Researcher: The target is carbon monoxide dehydrogenase subunit G from Xanthomonadales.

Target sequence: MGIRLVARQRFAVPIAEVFALCTDAQRFPAVFPGYGPIPAIRRIVLDGPLAVGSRRQIHNSDGSILDETIHVLQPPLRHAYRLSGFRAPFAWLVRQGEADWQLQPDGDGCSVEWSYLFEPVSALARPFAGLLLRGFMQPAMQRCLGCMQQALAATR

Starting minibinder: QKSPFSDAEFDEFFELMKEIFEMAEGNEELQREIREAVERVEESGDFDEEMRELMKAMRKLLEKYKRKRRRR

A model of the two together, with the target as the first chain:
């Protein structure tokens, strides 16, 4: 079975602006600094407009490159994609991840639920992957949402 | 936040994982002992403590099975 992580944040910012930031290849790296062994995103490479079926390359601060394939793009409510291409040592524990951003109106702002479902490489790897993901990926996701909140607040 | 392991601690974590998984391949008794050790650790609620206790338990299991292999 997979390992599910969920990060949540309310934004006092219009939903369309939050959605635009989380899908913007140019701006998103600045709001994903990582945490512990989870690297910062250095840049995102995307050929052409973002669409369902697009492939997006995540170039990380540790030199790794991850691949994302977009499954859902429903502005301003939902964005989902599969993340793969992990390398050692993380690849020894986790095969791939599925990300899901769900936004909903919340007063004059919005609420965001960002989840990941990670696939461990084996039943034996699962508890080790779970510990690492809960300890570092979960905080990295929450840190990202916090950075987004700060960035969007600064433009108002 | 006081939680993050150092780079050296992460390197040790991954090397220990690699060693114990290699030793556990084809060894159902060790696989069971690993699972039981993880279950005991997951209940603490303190991430740093859970990681360090898991590493301690894995080092102990690795030494146990290294001794068994040397004596055979």
């Amino acid at each position: 079975m997979g390992i599910r992580l969920v990060a949540r944040q309310r934004f006092a910012v219009p939903i369309a602006e939050v959605f635009a930031l989380c899908t913007d290849a140019q701006r998103f790296p600045a709001v994903f600094p990582g945490y512990g062994p989870i690297p910062a995103i250095r840049r995102i490479v995307l050929d052409g407009p973002l669409a369902v079926g697009s492939r997006r390359q995540i170039h990380n601060s540790d030199g790794s490159i991850l691949d994302e394939t977009i499954h859902v793009l429903q502005p301003p409510l939902r964005h989902a994609y599969r993340l793969s291409g992990f390398r050692a040592p993380f690849a020894w524990l986790v095969r791939q991840g599925e990300a899901d951003w769900q936004l909903q109106p919340d007063g004059d702002g919005c609420s965001v639920e960002w989840s990941y479902l990670f696939e461990p490489v084996s039943a034996l790897a699962r508890p080790f992957a779970g510990l690492l993901l809960r300890g570092f990926m979960q905080p990295a996701m929450q840190r990202c949402l916090g950075c987004m909140q700060q960035a969007l607040a600064a433009t108002r | 936040q006081k939680s993050p392991f150092s780079d050296a601690e992460f390197d040790e974590f991954f090397e220990l994982m690699k060693e114990i998984f290699e030793m556990a391949e084809g060894n159902e008794e060790l696989q069971r002992e690993i699972r039981e050790a993880v279950e005991r650790v997951e209940e603490s609620g303190d991430f740093d403590e859970e990681m360090r206790e898991l590493m301690k338990a894995m080092r102990k299991l690795l030494e146990k099975y290294k001794r068994k292999r040397r004596r055979r």

Modeller: All structures and binding effects here are computed, not measured, and may be mistaken.

Researcher: The first candidate combines F10W, F13Y and F14I in the binder's first helix. Phe10 contacts the target's Gly36, Pro37 and Phe136, Phe13 its Phe128, and Phe14 its Pro89 and Leu132. What happens to predicted affinity?

Modeller: It falls sharply, and no reliable complex emerges. These nonpolar contacts may depend on ring shape, but the mutations can't be judged separately.

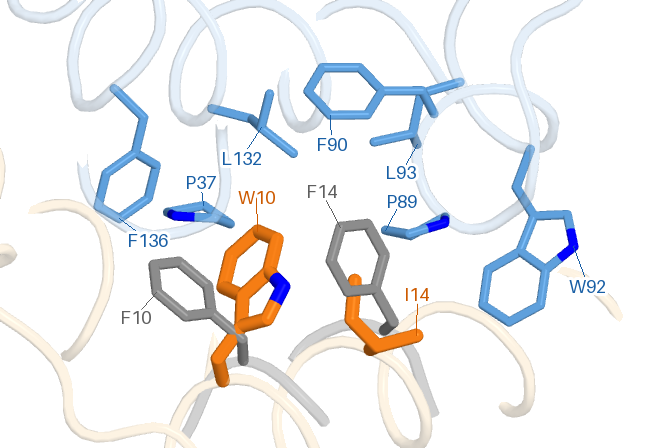
F10W and F14I near the target's Pro37, Pro89, Leu132 and Phe136, with old side chains gray, new ones orange and target residues blue. Only one of the repeated predictions is pictured each time, with dashes for its possible hydrogen bonds; the description keeps to bonds found in a majority of the models.

Researcher: Next come Q1G and E50D. Gln1, at the binder's tip, touches the target's Tyr35, and Glu50, in the third helix, its Leu131. Is modelled binding stronger or weaker?

Modeller: Weaker. Neither replacement keeps a stable contact, probably because both fall short of the target.

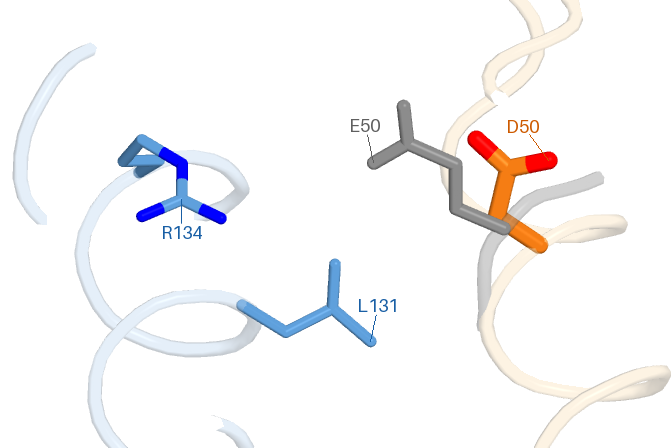
E50D with the target's Leu131 and Arg134.

Researcher: Met17 in the first helix and Met58 in the third both meet the target's Phe128. Do M17Q and M58K weaken predicted binding?

Modeller: Yes, greatly, leaving no dependable docking arrangement. An amide and a charge are likely poor substitutes for greasy side chains around that ring.

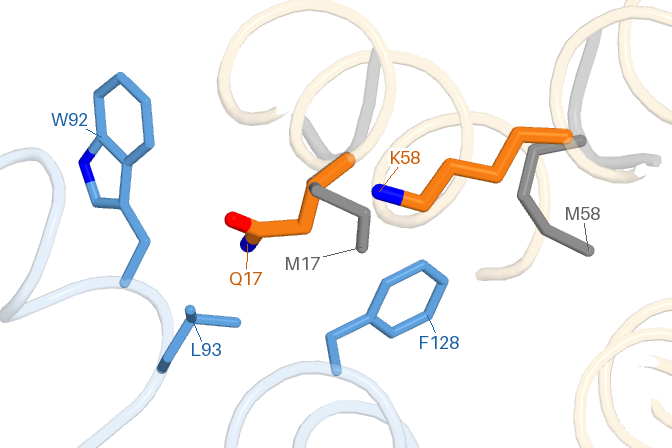
M17Q and M58K with the target's Trp92, Leu93 and Phe128.

Researcher: Any expected benefit from E42W with F47L? Glu42, in the second helix, has no lasting target contact. Phe47, in the third, rests on the target's Leu131, Gly135 and Phe136.

Modeller: None; the pair is a major liability. Trp42 reaches the target's Gly130 and Arg134, while Leu47 keeps Leu131 and Gly135 but loses Phe136. That loss or the tryptophan's bulk could be responsible.

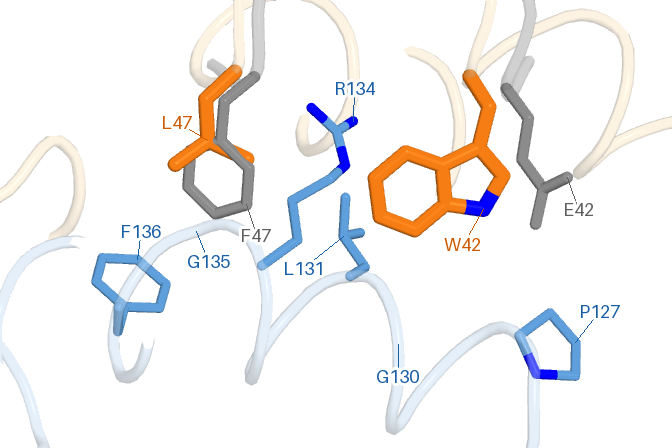
F47L and E42W with the target's Gly130, Leu131, Arg134, Gly135 and Phe136.

Researcher: Now F10L, F21D and I34L. Besides Phe10's contacts, these involve first-helix Phe21, against the target's Leu93, Leu124, Ala125 and Phe128, and second-helix Ile34, against Leu124 and Phe128. Could you check whether they give the target a stronger partner?

Modeller: No, a weaker one in the prediction. Leu10 retains Pro37 and Phe136, but Asp21 and Leu34 only graze Leu124. A carboxylate in that hydrophobic patch is a plausible culprit, though it isn't isolated.

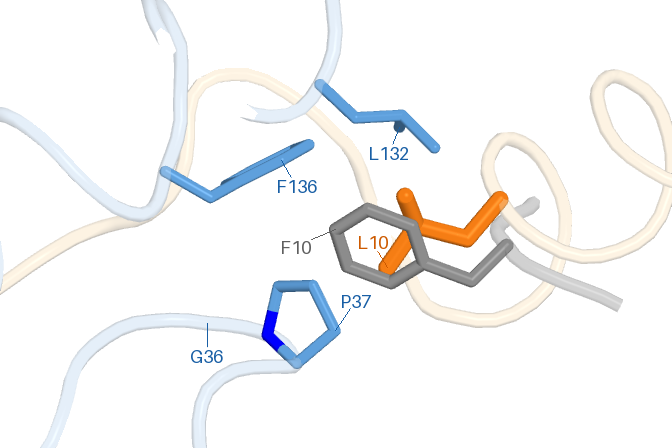
F10L with the target's Gly36, Pro37, Leu132 and Phe136.

Researcher: The binder's Lys18, in the first helix, lies on the target's Trp92. Tell me what K18L does to affinity.

Modeller: It lowers predicted affinity. Leucine still touches Trp92, so the contacts don't explain it. Lysine's long, positively charged side chain may suit the aromatic face better.

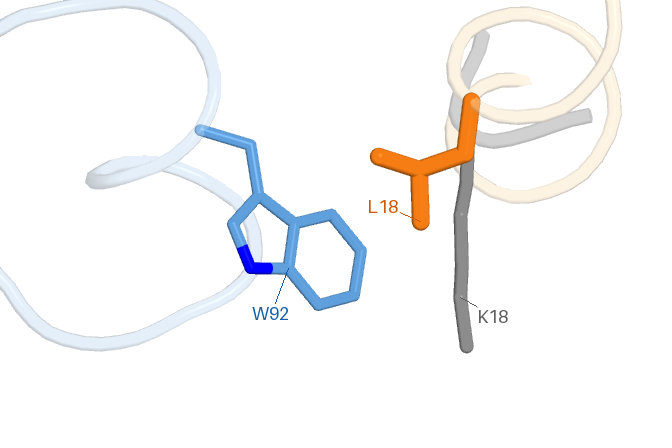
K18L with the target's Trp92.

Researcher: Take E50D alone, where the binder's Glu50 leans on the target's Leu131. Stronger or weaker?

Modeller: Weaker, as computed. Asp50 scarcely reaches Leu131, although the binder's Phe47 picks up Leu132. The charge is unchanged, so glutamate's extra carbon probably matters. This mutation could account for the earlier drop alongside Q1G.

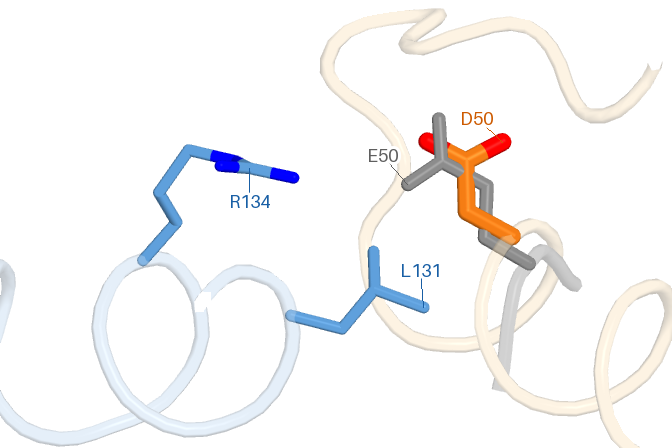
E50D beside the target's Leu131 and Arg134.

Researcher: Does F21W weaken binding? The binder's Phe21 sits among the target's Leu93, Leu124, Ala125 and Phe128.

Modeller: Yes, the predicted loss is large, with no trustworthy placement of the binder. The site seems too snug for tryptophan's bigger ring system.

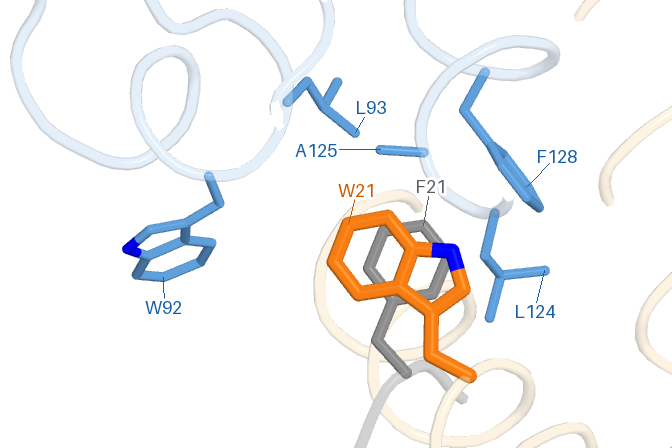
F21W with the target's Leu93, Leu124, Ala125 and Phe128.

Researcher: Any benefit from F47I, replacing the binder ring that meets the target's Leu131, Gly135 and Phe136?

Modeller: Yes, a large predicted benefit, and this becomes the working design. Ile47 keeps those partners, and the binder's Met51 now reaches Phe136 too. A compact, branched side chain may let the third helix settle more closely. Leucine lost Phe136, so shape may count, but that candidate also carried E42W.

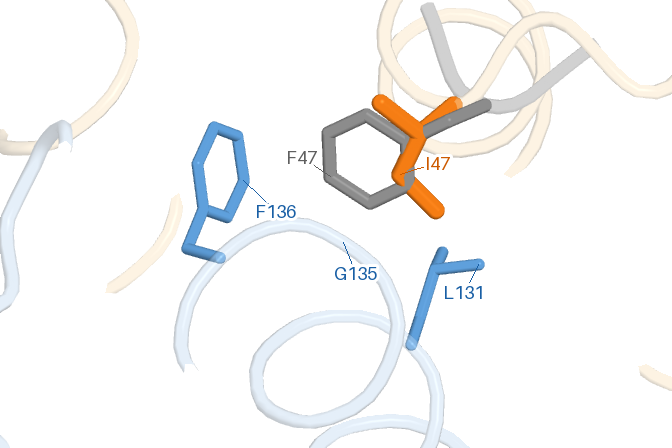
F47I with the target's Leu131, Gly135 and Phe136.

Researcher: On that background come E15A, M17I and I34V. First-helix Glu15 has no regular target contact, Met17 now touches the target's Leu93 and Phe128, and Ile34 its Leu124 and Phe128. Is this a stronger partner?

Modeller: Yes, by the prediction, and all three carry forward. Ala15 stays off the target, while Ile17 and Val34 keep the same partners. The binder's Phe14 gains Leu93 and its Gln31 gains Leu124, though its Phe13 loses Phe128. Compact hydrophobic residues may nest better here, but no mutation earns individual credit.

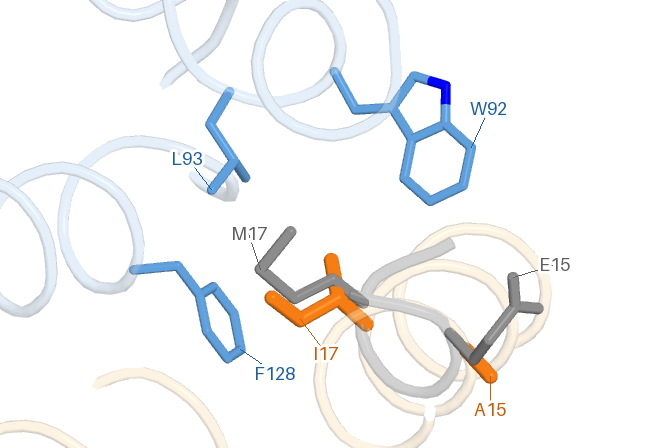
M17I and E15A with the target's Trp92, Leu93 and Phe128.

Researcher: In this working design, Phe14 covers the target's Pro89, Trp92, Leu93 and Leu132, and Glu42 forms a salt bridge with its Arg134. What do F14H and E42A do to affinity?

Modeller: They lower it steeply in the model. His14 keeps only Pro89, Ala42 loses the bridge, and the binder's Gln31 leaves Leu124. Lost hydrophobic cover and lost charge pairing could both contribute.

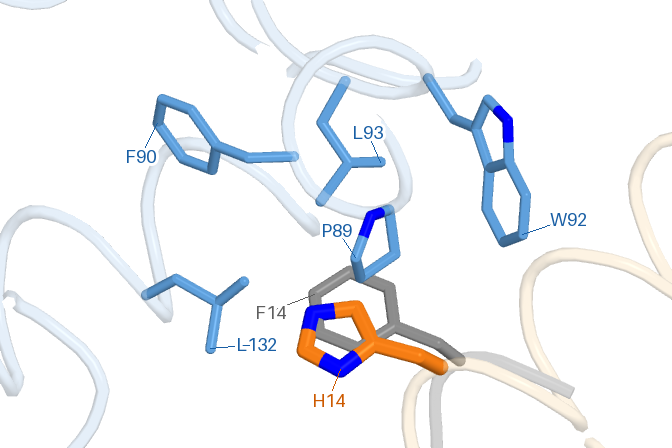
F14H with the target's Pro89, Trp92, Leu93 and Leu132.

Researcher: Now F14H joins F10E and F13I. Alongside Phe14's patch, the binder's Phe10 touches the target's Pro37 and Phe136, and Phe13 its Leu132. Stronger or weaker?

Modeller: Predicted to be far weaker, without a credible bound structure. Removing these rings and introducing polar groups probably undermines the first helix's hydrophobic face.

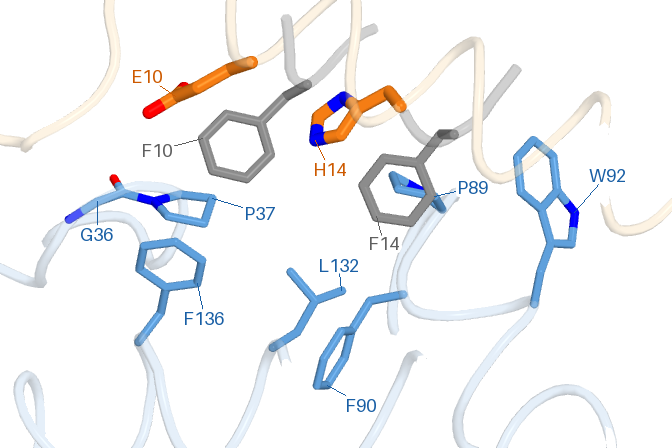
F14H and F10E with the target's Pro37, Pro89, Trp92, Leu132 and Phe136.

Researcher: Do F14A and E42W weaken binding? They replace the same binder ring and the glutamate paired with the target's Arg134.

Modeller: Yes, the computed drop is large. Ala14 touches only Pro89, and Trp42 trades the bridge for Pro127 and Leu131. The binder's Phe5 gains Phe136 and Phe10 gains Pro89, but its Ile47 loses Phe136 and Met51 loses Leu132. The binder may be shifting to fill the gap at position 14.

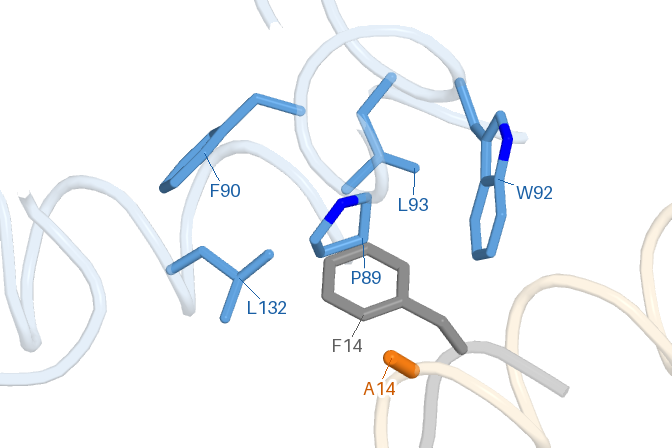
F14A with the target's Pro89, Trp92, Leu93 and Leu132.

Researcher: Any benefit from A24G and N27D, in the loop after the binder's first helix? Ala24 just brushes the target's Leu124, and Asn27 has no persistent contact.

Modeller: Yes, a predicted benefit, so both enter the working design. Their own contacts hardly change, but the binder's Phe13 regains Phe128, Val34 adds Pro127 and Glu42 adds Leu131. The effect may be indirect, since glycine eases turns and aspartate can cap a helix.

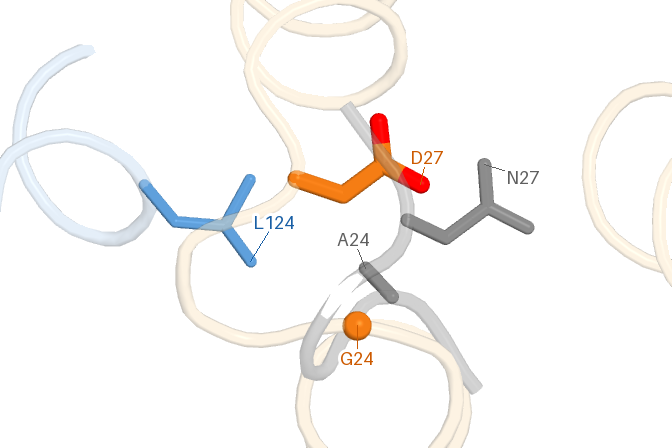
A24G and N27D with the target's Leu124.

Researcher: The binder's Arg35, in the second helix, skims the target's Pro127. Does R35A make a stronger partner?

Modeller: No, about an equivalent one in the model, so Arg35 stays. Ala35 does rest against Pro127, suggesting that this edge position needs neither length nor charge.

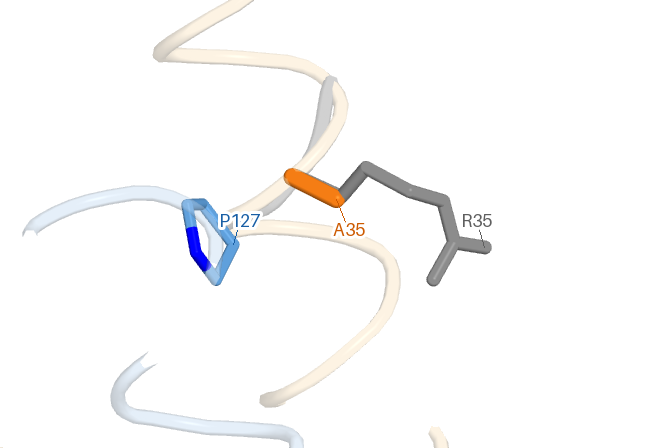
R35A with the target's Pro127.

Researcher: What do F13V, F14W and A57D do to affinity? The binder's Phe13 meets the target's Phe128 and Leu132, Phe14 retains its patch, and third-helix Ala57 has no settled contact.

Modeller: They lower predicted affinity greatly. Trp14 keeps its partners and adds Phe90, but neither Val13 nor Asp57 engages the target. The binder's Ile20 gains Phe128 and Phe21 gains Trp92, while Met51 loses Phe136. The added contacts may not offset the missing ring at 13, though the cause remains unresolved.

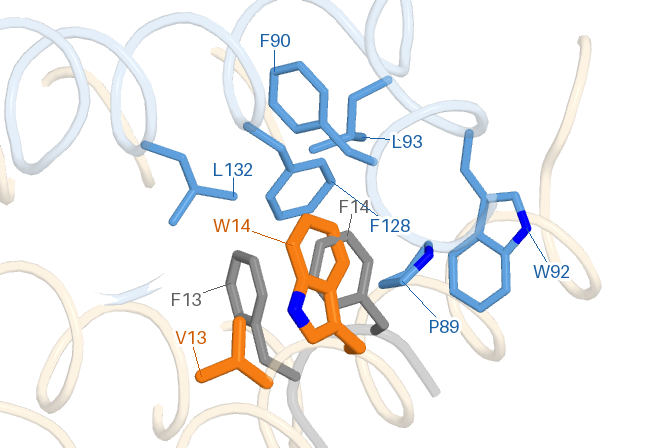
F14W and F13V with the target's Pro89, Phe90, Trp92, Phe128 and Leu132.

Researcher: Which design is best overall?

Modeller: The one carrying E15A, M17I, A24G, N27D, I34V and F47I. It is predicted to bind far better than the start, with a confidently modelled interface.

Final sequence: QKSPFSDAEFDEFFALIKEIFEMGEGDEELQREVREAVERVEESGDIDEEMRELMKAMRKLLEKYKRKRRRR

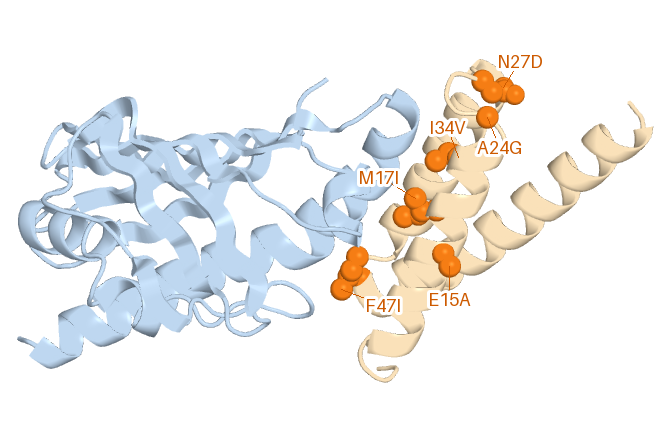
The final complex, with the target pale blue, the binder pale orange and side chains that differ from the start as orange spheres.

Researcher: What does this target want from a binder?

Modeller: The predictions favor a closely fitted hydrophobic face against the target's helical stretches at Pro89 to Leu93 and Leu124 to Phe136. On the binder, they favor phenylalanine at 21 and at 10, 13 and 14, although those three were only changed in combinations. Isoleucine at 47, against the target's Leu131, Gly135 and Phe136, is the clearest single gain.

The binder's Ile17, Val34, Leu54 and Met58 surround the target's Phe128, with Met51 covering Leu131, Leu132 and Phe136. At the edges, the predictions favor long charged side chains: Lys18 on the target's Trp92, glutamate at 50, and probably Glu42 opposite its Arg134. The binder's loop fares well with Gly24 and Asp27 together.

They argue against tryptophan at 21, leucine at 18 and aspartate at 50 and, less directly, against polar or much smaller replacements for the binder's interface rings and methionines.